The surface this nanobody covers on the CPZ-55 prophage protein of Escherichia is built from two helical stretches, where aliphatic and aromatic side chains lie among small polar groups and a few charges.

Target: MLALRVVFGIARTVAERVSDLKHSPLSEQPLKRQMLRLWAEYSLGTINRLIAGKLKDGSSLHECSPDEKEFVKRLKLIRADIHSQLASVGCDLED

Starting nanobody: QVQLQQSGGGLVQAGGSLRLSCAASGRFFRVLNMGWFRQAPGKEREFVGGISAPPGSTTYADSVRGRFTISRDDAKATVYLQMNSLKPEDTAVYYCATNLATPDLRYEEDYLIWGQGTQVTVSS

The two are predicted to dock like this:
């Protein structure tokens, strides 16, 4: 499924960029953190739009098909993991 | 959200040059990877080249390497495809697209937002 491929790509990229930031010289870390924060804002926004798209057309999770409910649950789990990884390097974005 | 508006293109004689532009809306341009693809009539869409978010590494398909150059202007939120030494086989509709995350720019399925396309026709 195309949407899952993109979201998994985001999750992989977060892991790679968080690891890169942690292993970077201290002089490079502030800019890398700033860029990661901006990129993460866009990426989480994309995930949130995908989640909201399943909910905004008048349906709720309990009214969705089992496949759609599982899809949304996977997105929410990936989103939570992304937030956890971002927090580990000071890139909290929940507000 | 990002929207892409393409410009440039047209008819040019073989050996000529054209420059295509792809302007992105919104404030996220500088963290996005950008790619160029093309589709000739009756053929599958193929990767032409891409440029990563700054510092801006470029990658090109073998068929265009040395003739095409991709650059980005962060102040104008615009990516350019400079096409030199054009050949009739370069005739196609050219698309720009944004790649959110993946370091390998060549895979079409990793691009979420696409421009509307612009026709390039190279006469012999």
């Amino acid at each position: 499924m195309l949407a899952l491929r993109v979201v998994f790509g985001i999750a992989r990229t977060v892991a790679e960029r968080v690891s890169d930031l942690k292993h970077s010289p201290l002089s490079e870390q502030p800019l890398k953190r700033q860029m990661l924060r901006l990129w993460a804002e866009y990426s989480l926004g994309t995930i949130n739009r995908l989640i909201a798209g399943k909910l905004k057309d008048g349906s709720s999770l309990h009214e969705c098909s089992p496949d759609e409910k599982e899809f949304v649950k996977r997105l929410k789990l990936i989103r939570a993991d992304i937030h956890s990884q971002l927090a580990s390097v000071g890139c909290d974005l929940e507000d | 959200q990002v929207q892409l508006q393409q410009s440039g293109g047209g008819l040019v004689q073989a050996g000529g040059s054209l420059r295509l532009s792809c302007a992105a809306s919104g404030r996220f341009f500088r963290v996005l990877n950008m790619g160029w693809f093309r589709q000739a009539p009756g053929k599958e869409r193929e990767f032409v080249g891409g440029i990563s978010a700054p510092p801006g590494s470029t990658t090109y398909a073998d068929s265009v390497r040395g003739r095409f150059t991709i650059s980005r202007d962060d102040a104008k939120a615009t990516v350019y495809l400079q096409m030199n030494s054009l050949k009739p086989e370069d005739t196609a509709v050219y698309y720009c697209a944004t790649n959110l995350a993946t370091p390998d720019l060549r895979y079409e399925e990793d691009y979420l937002i696409w421009g509307q396309g612009t026709q390039v026709t190279v006469s012999s």

Every structure and outcome here is a computer prediction, and none has been measured. Numbering runs sequentially along each chain, with no antibody scheme. Each step makes replacements in the parent, the best binder so far.

Binder L112, in CDR3, rests against target V6. Should we expect L112T to leave binding intact, or change it?

Prediction: Leave it intact. Threonine still reaches V6, so this contact seems not to need all of leucine's bulk. The parent keeps L112.

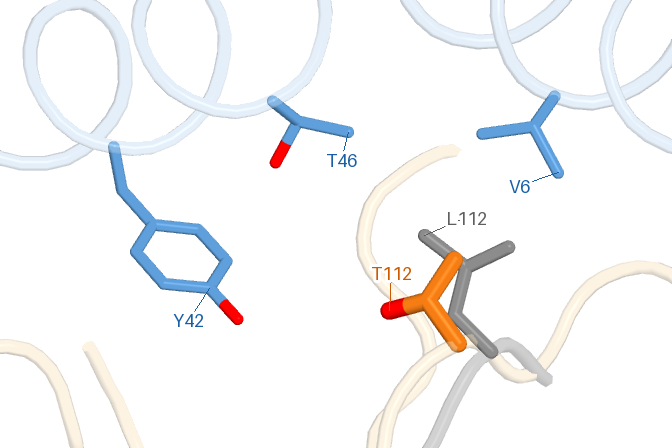
L112T beside target V6, Y42 and T46, with the old side chain gray, the new one orange and target residues blue. These views use one predicted model apiece and draw its polar contacts as dashes; the text follows the consensus of the predictions, so the two can differ.

Binder R27, in CDR1, forms a salt bridge with target E41. In CDR3, Y107 grazes target R5 and D110 pairs with its charge. Does R27Y/Y107W/D110Y improve or worsen binding?

Prediction: Worsens it greatly, leaving no reliable pose. Removing two salt bridges at once is a plausible cause.

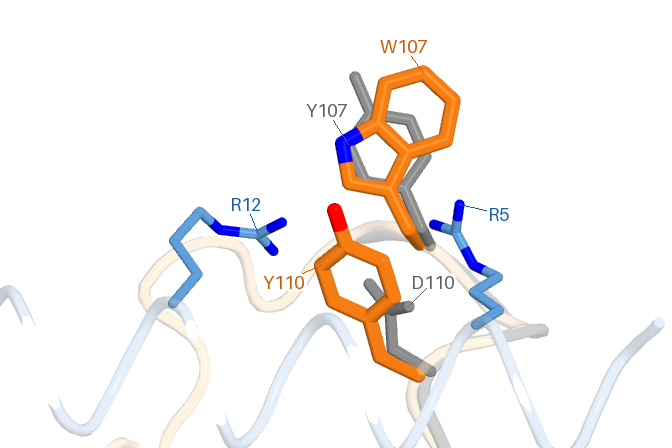
D110Y and Y107W laid onto the parent's pose, with target R5 and R12.

Binder F28, in CDR1, lies against target L38, E41 and Y42, while R27 pairs with target E41 and L112 meets target V6. R27N/F28W/L112F would impair recognition: true?

Prediction: True, and severely. The binder cannot be placed with confidence. The lost charge or either larger side chain could be responsible.

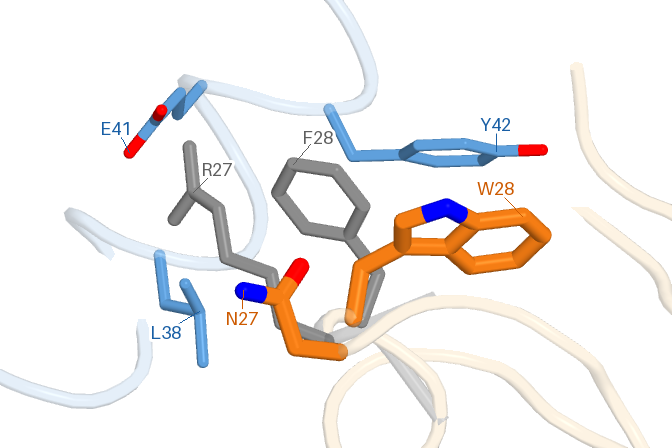
F28W and R27N laid onto the parent's pose, with target L38, E41 and Y42.

Binder E109, in CDR3, makes a salt bridge to target R5. Should we expect R27K/E109S/L112G, which also alters the partners of target E41 and V6, to change binding?

Prediction: Yes, much for the worse, with no dependable pose. Lysine preserves the positive charge, so suspicion leans toward the lost acid and leucine side chain, though nothing isolates them.

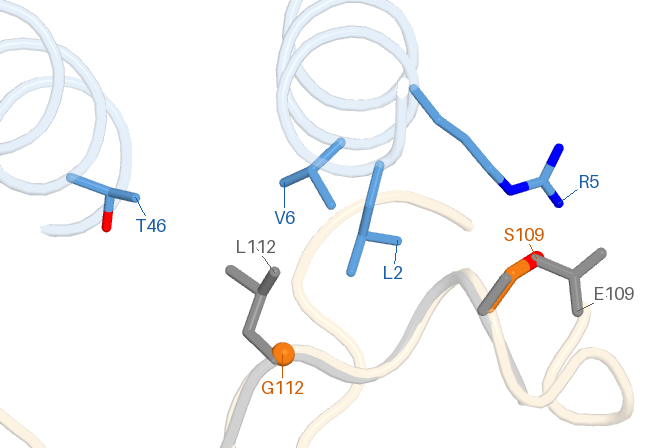
E109S and L112G laid onto the parent's pose, with target L2, R5, V6 and T46.

Binder A101, in CDR3, hydrogen-bonds through its backbone to target T13, F28 covers the patch around target L38, and D110 pairs with target R5. Does F28Q/A101L/D110R help or hurt binding?

Prediction: Hurts it badly, and no convincing complex forms. Losing a ring, crowding the loop and facing R5 with a like charge may all contribute.

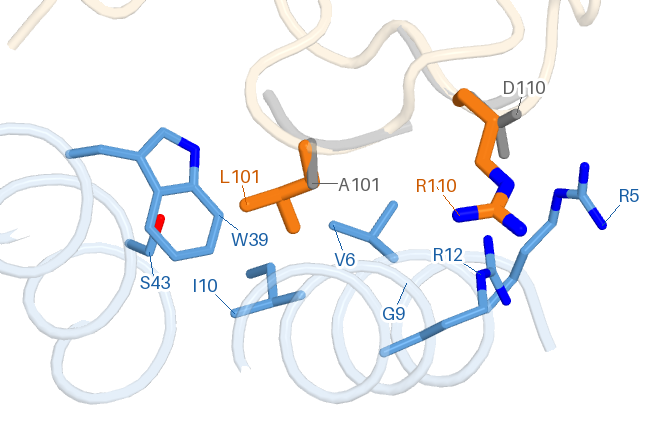
D110R and A101L laid onto the parent's pose, with target residues including R5, G9 and I10.

Now take binder R27, the partner of target E41, alone. R27F would impair recognition: true?

Prediction: True, by a wide margin, and the pose becomes uncertain. Phenylalanine cannot pair with a carboxylate, which suggests that this parent leans on the salt bridge, though the ring may also fit poorly.

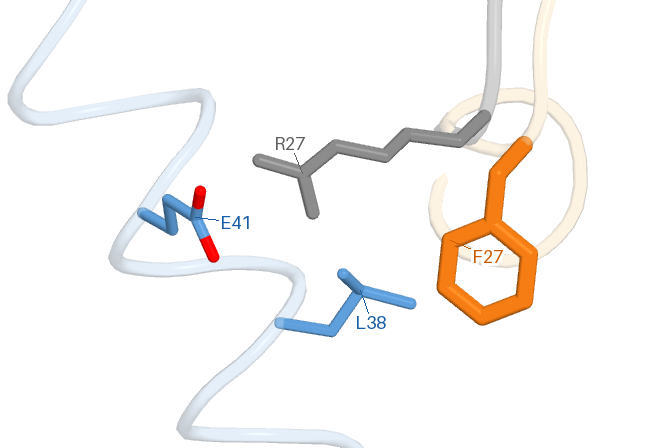
R27F laid onto the parent's pose, with target L38 and E41.

Binder P54, in CDR2, has no consistent contact with the target. Should we expect P54F to leave binding intact, or change it?

Prediction: Change it, for the better. Binder F54 and R30 both settle against target M35, although the bridge from binder E109 to target R5 is lost. Methionine's flexible, nonpolar chain suits an aromatic neighbour, which probably explains the gain. This becomes the parent.

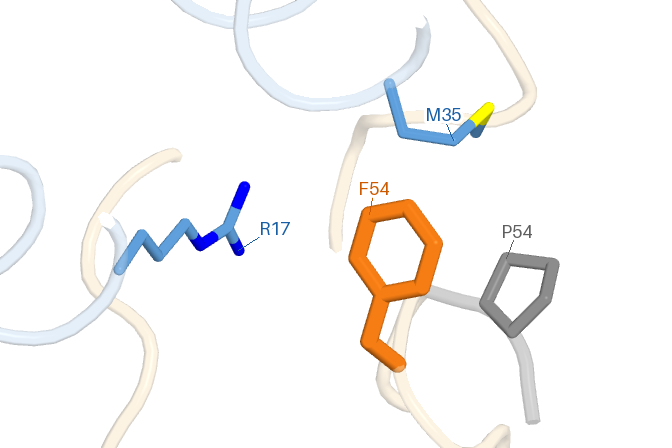
P54F with target R17 and M35, the old binder laid onto the new pose.

In CDR3, binder L100 sits against target I10, Y42 and T46, and T102 brushes target T13. Does L100H/T102A improve or worsen binding?

Prediction: Improves it. H100 keeps those neighbours, adds target S43, and hydrogen-bonds to target T46 and, through its backbone, W39. A102 makes no lasting contact, and binder D110 loses its packing against target R5. Histidine may suit a site lined with both nonpolar groups and hydroxyls, but the two replacements share the credit. Both are carried forward.

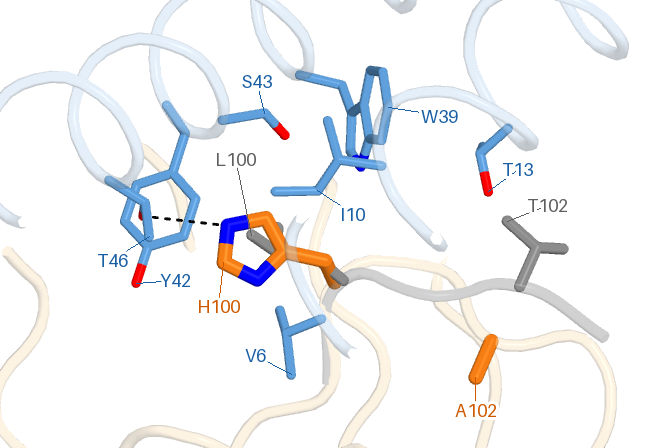
L100H and T102A with target residues including I10, T13, Y42 and T46.

Binder V31, in CDR1, nestles among target M35, L38 and W39. V31W would impair recognition: true?

Prediction: True, drastically. No trustworthy pose remains, probably because an indole is too large for a space that fits valine.

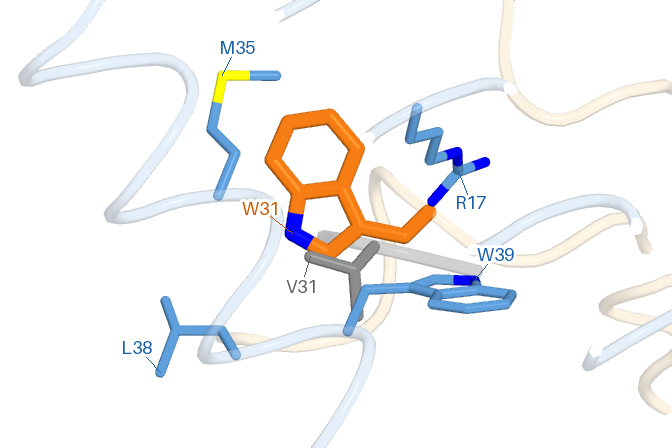
V31W with target R17, M35, L38 and W39.

With V31 in that same niche, binder R27 pairs with target E41 and E109 leans on target L2 and R5. Should we expect R27N/V31I/E109D to change binding?

Prediction: Yes, for the worse. N27 only skims target L38, I31 trades target M35 for Y42, and D109 retains only L2. Binder H100 also shifts its hydrogen bond from target T46 to S43. The missing salt bridge is a likely cost, although a pose survives without it here.

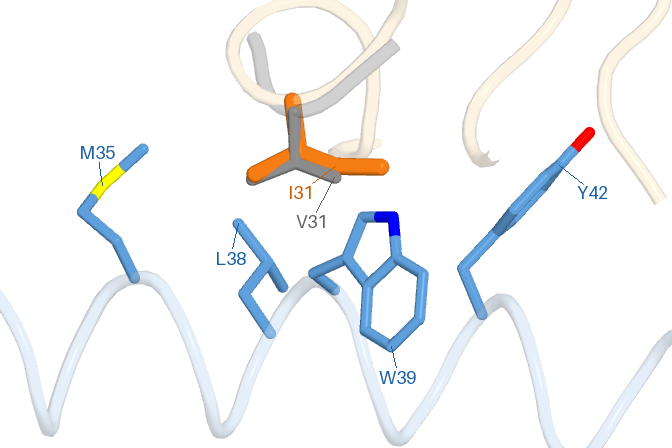
V31I with target M35, L38, W39 and Y42.

In CDR1, binder F28 touches target L38, E41 and Y42, and R30 lies along target M35 and L38. Does F28W/R30E strengthen or weaken binding?

Prediction: Weakens it sharply, with no settled placement. Tryptophan may overfill the site, or glutamate may be a poor substitute for arginine's long, positive side chain.

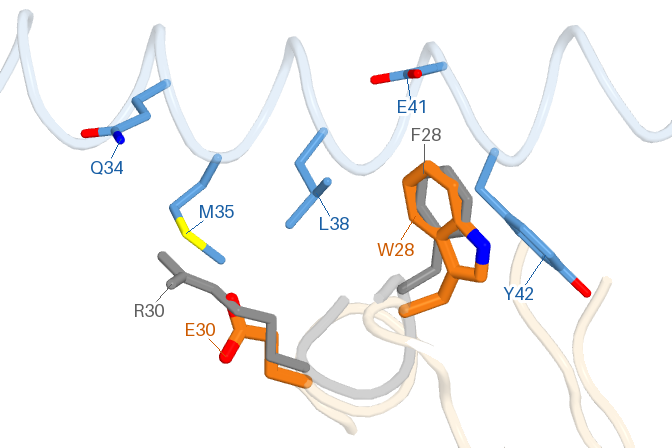
F28W and R30E with target Q34, M35, L38, E41 and Y42.

Binder L32, in CDR1, and H100 both touch target Y42, and H100 hydrogen-bonds to target T46. L32I/H100F would impair recognition: true?

Prediction: True, and heavily. I32 still meets Y42 and F100 adds packing with target V6 and W39, but the T46 hydrogen bond disappears. Binder R30 also leaves target L38, and V31 leaves target M35. Extra nonpolar contact apparently fails to repay these losses, though either replacement could be at fault.

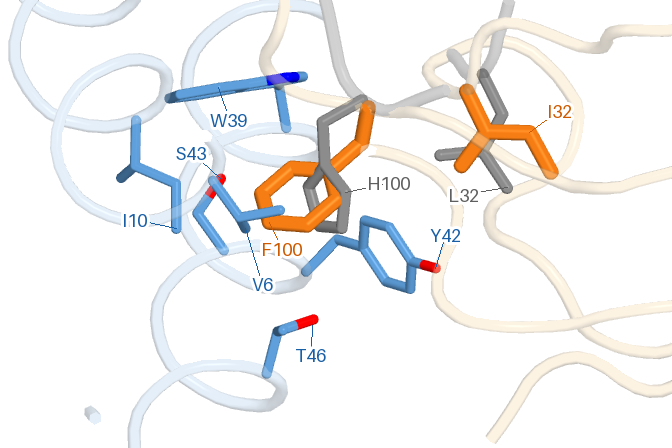
H100F and L32I with target residues including W39, Y42, S43 and T46.

In CDR3, binder H100 bonds to target T46, D110 pairs with target R5, and I113 lightly touches target Y42. Should we expect H100N/D110Y/I113V to leave binding intact, or change it?

Prediction: Change it, for the better. N100 hydrogen-bonds to target S43 while keeping contact with Y42 and the backbone bond to W39. Y110 lies across target R5 and V6, binder A101 also reaches V6, and V113 stays marginal. A compact amide and a broad ring plausibly fit these sites, though neither is tested alone. D110Y, earlier part of a losing combination, is evidently acceptable in this one. All three enter the parent.

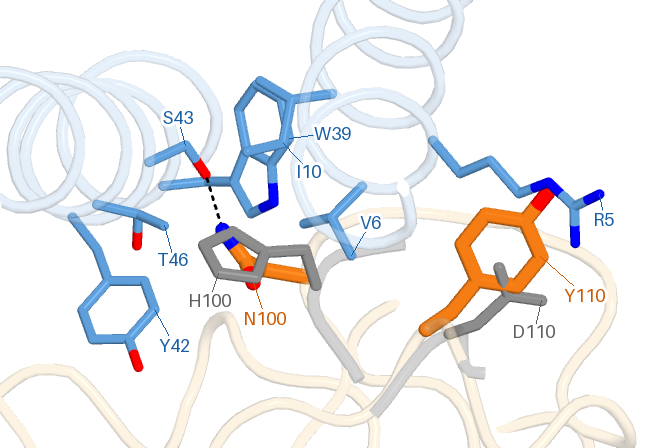
H100N and D110Y with target residues including R5, V6, Y42 and S43.

Binder F28 and L32 share target Y42, and L112 rests on target V6. Does F28L/L32F/L112F improve or worsen binding?

Prediction: Worsens it greatly, and no credible pose emerges. All three positions remain hydrophobic, so shape is the likely problem.

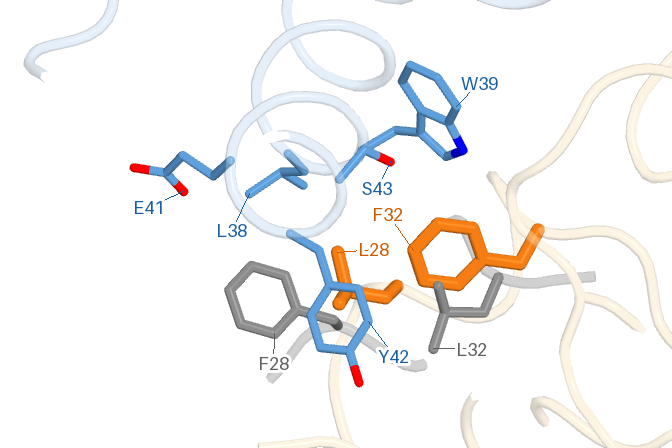
F28L and L32F with target L38, W39, E41, Y42 and S43.

Binder A101 tucks against target V6 and G9, with backbone bonds to I10 and T13, while Y110 covers target R5 and V6. A101S/Y110R would impair recognition: true?

Prediction: True. S101 keeps only G9, R110 comes close to the positive target R12, and binder R30 loses target L38. Lost backbone bonds and charge repulsion are both reasonable explanations.

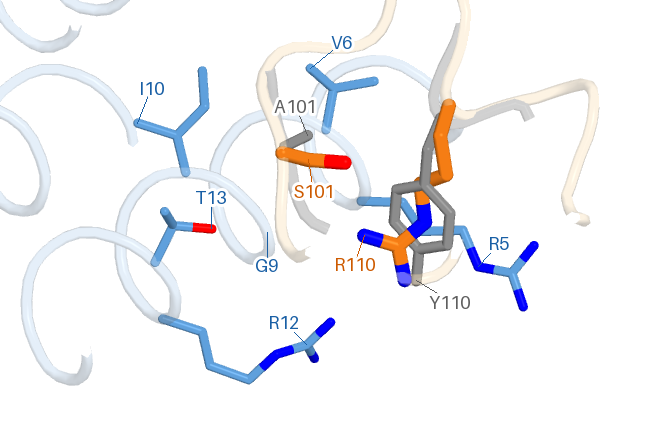
A101S and Y110R with target R5, V6, G9, I10, R12 and T13.

Binder F28 spans target L38, E41 and Y42, whereas V113 scarcely reaches that tyrosine. Should we expect F28I/V113L to change binding?

Prediction: Yes, much for the worse, with no reliable pose. Exchanging a flat, well-engaged ring for a branched chain seems the likelier cause, although V113L cannot be cleared.

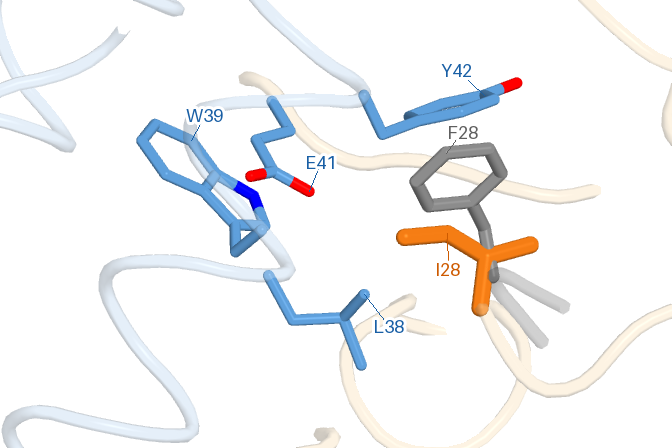
F28I with target L38, W39, E41 and Y42.

The best design overall carries P54F/L100N/T102A/D110Y/I113V. It is predicted to bind far better than the starting nanobody, with moderate confidence in its interface.

Final nanobody: QVQLQQSGGGLVQAGGSLRLSCAASGRFFRVLNMGWFRQAPGKEREFVGGISAFPGSTTYADSVRGRFTISRDDAKATVYLQMNSLKPEDTAVYYCATNNAAPDLRYEEYYLVWGQGTQVTVSS

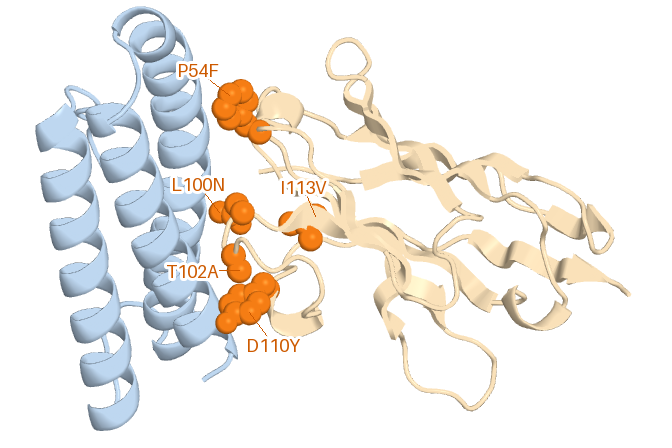
The final complex, with the target pale blue, the binder pale orange and side chains that differ from the start as orange spheres.

What, then, does this target want? In CDR1, the predictions favor a positive R27 opposite target E41, and closely fitted hydrophobic residues, F28, V31 and L32, over target M35, L38, W39 and Y42. Every variant lacking F28 fares much worse, though each has other replacements too. In CDR2 they favor phenylalanine at 54, even though its contact with target M35 is not evident in the final complex.

In CDR3, they favor a hydrogen-bonding side chain at 100 near target S43 and T46, and a small A101 whose backbone can approach target I10 and T13. Target R5 and V6 are served by an acidic E109, an aromatic Y110 and a modest side chain at 112. The predictions discourage an aromatic ring at binder position 27, great bulk at 31 and, on the evidence of combined replacements, phenylalanine at 100 or a positive charge at 110.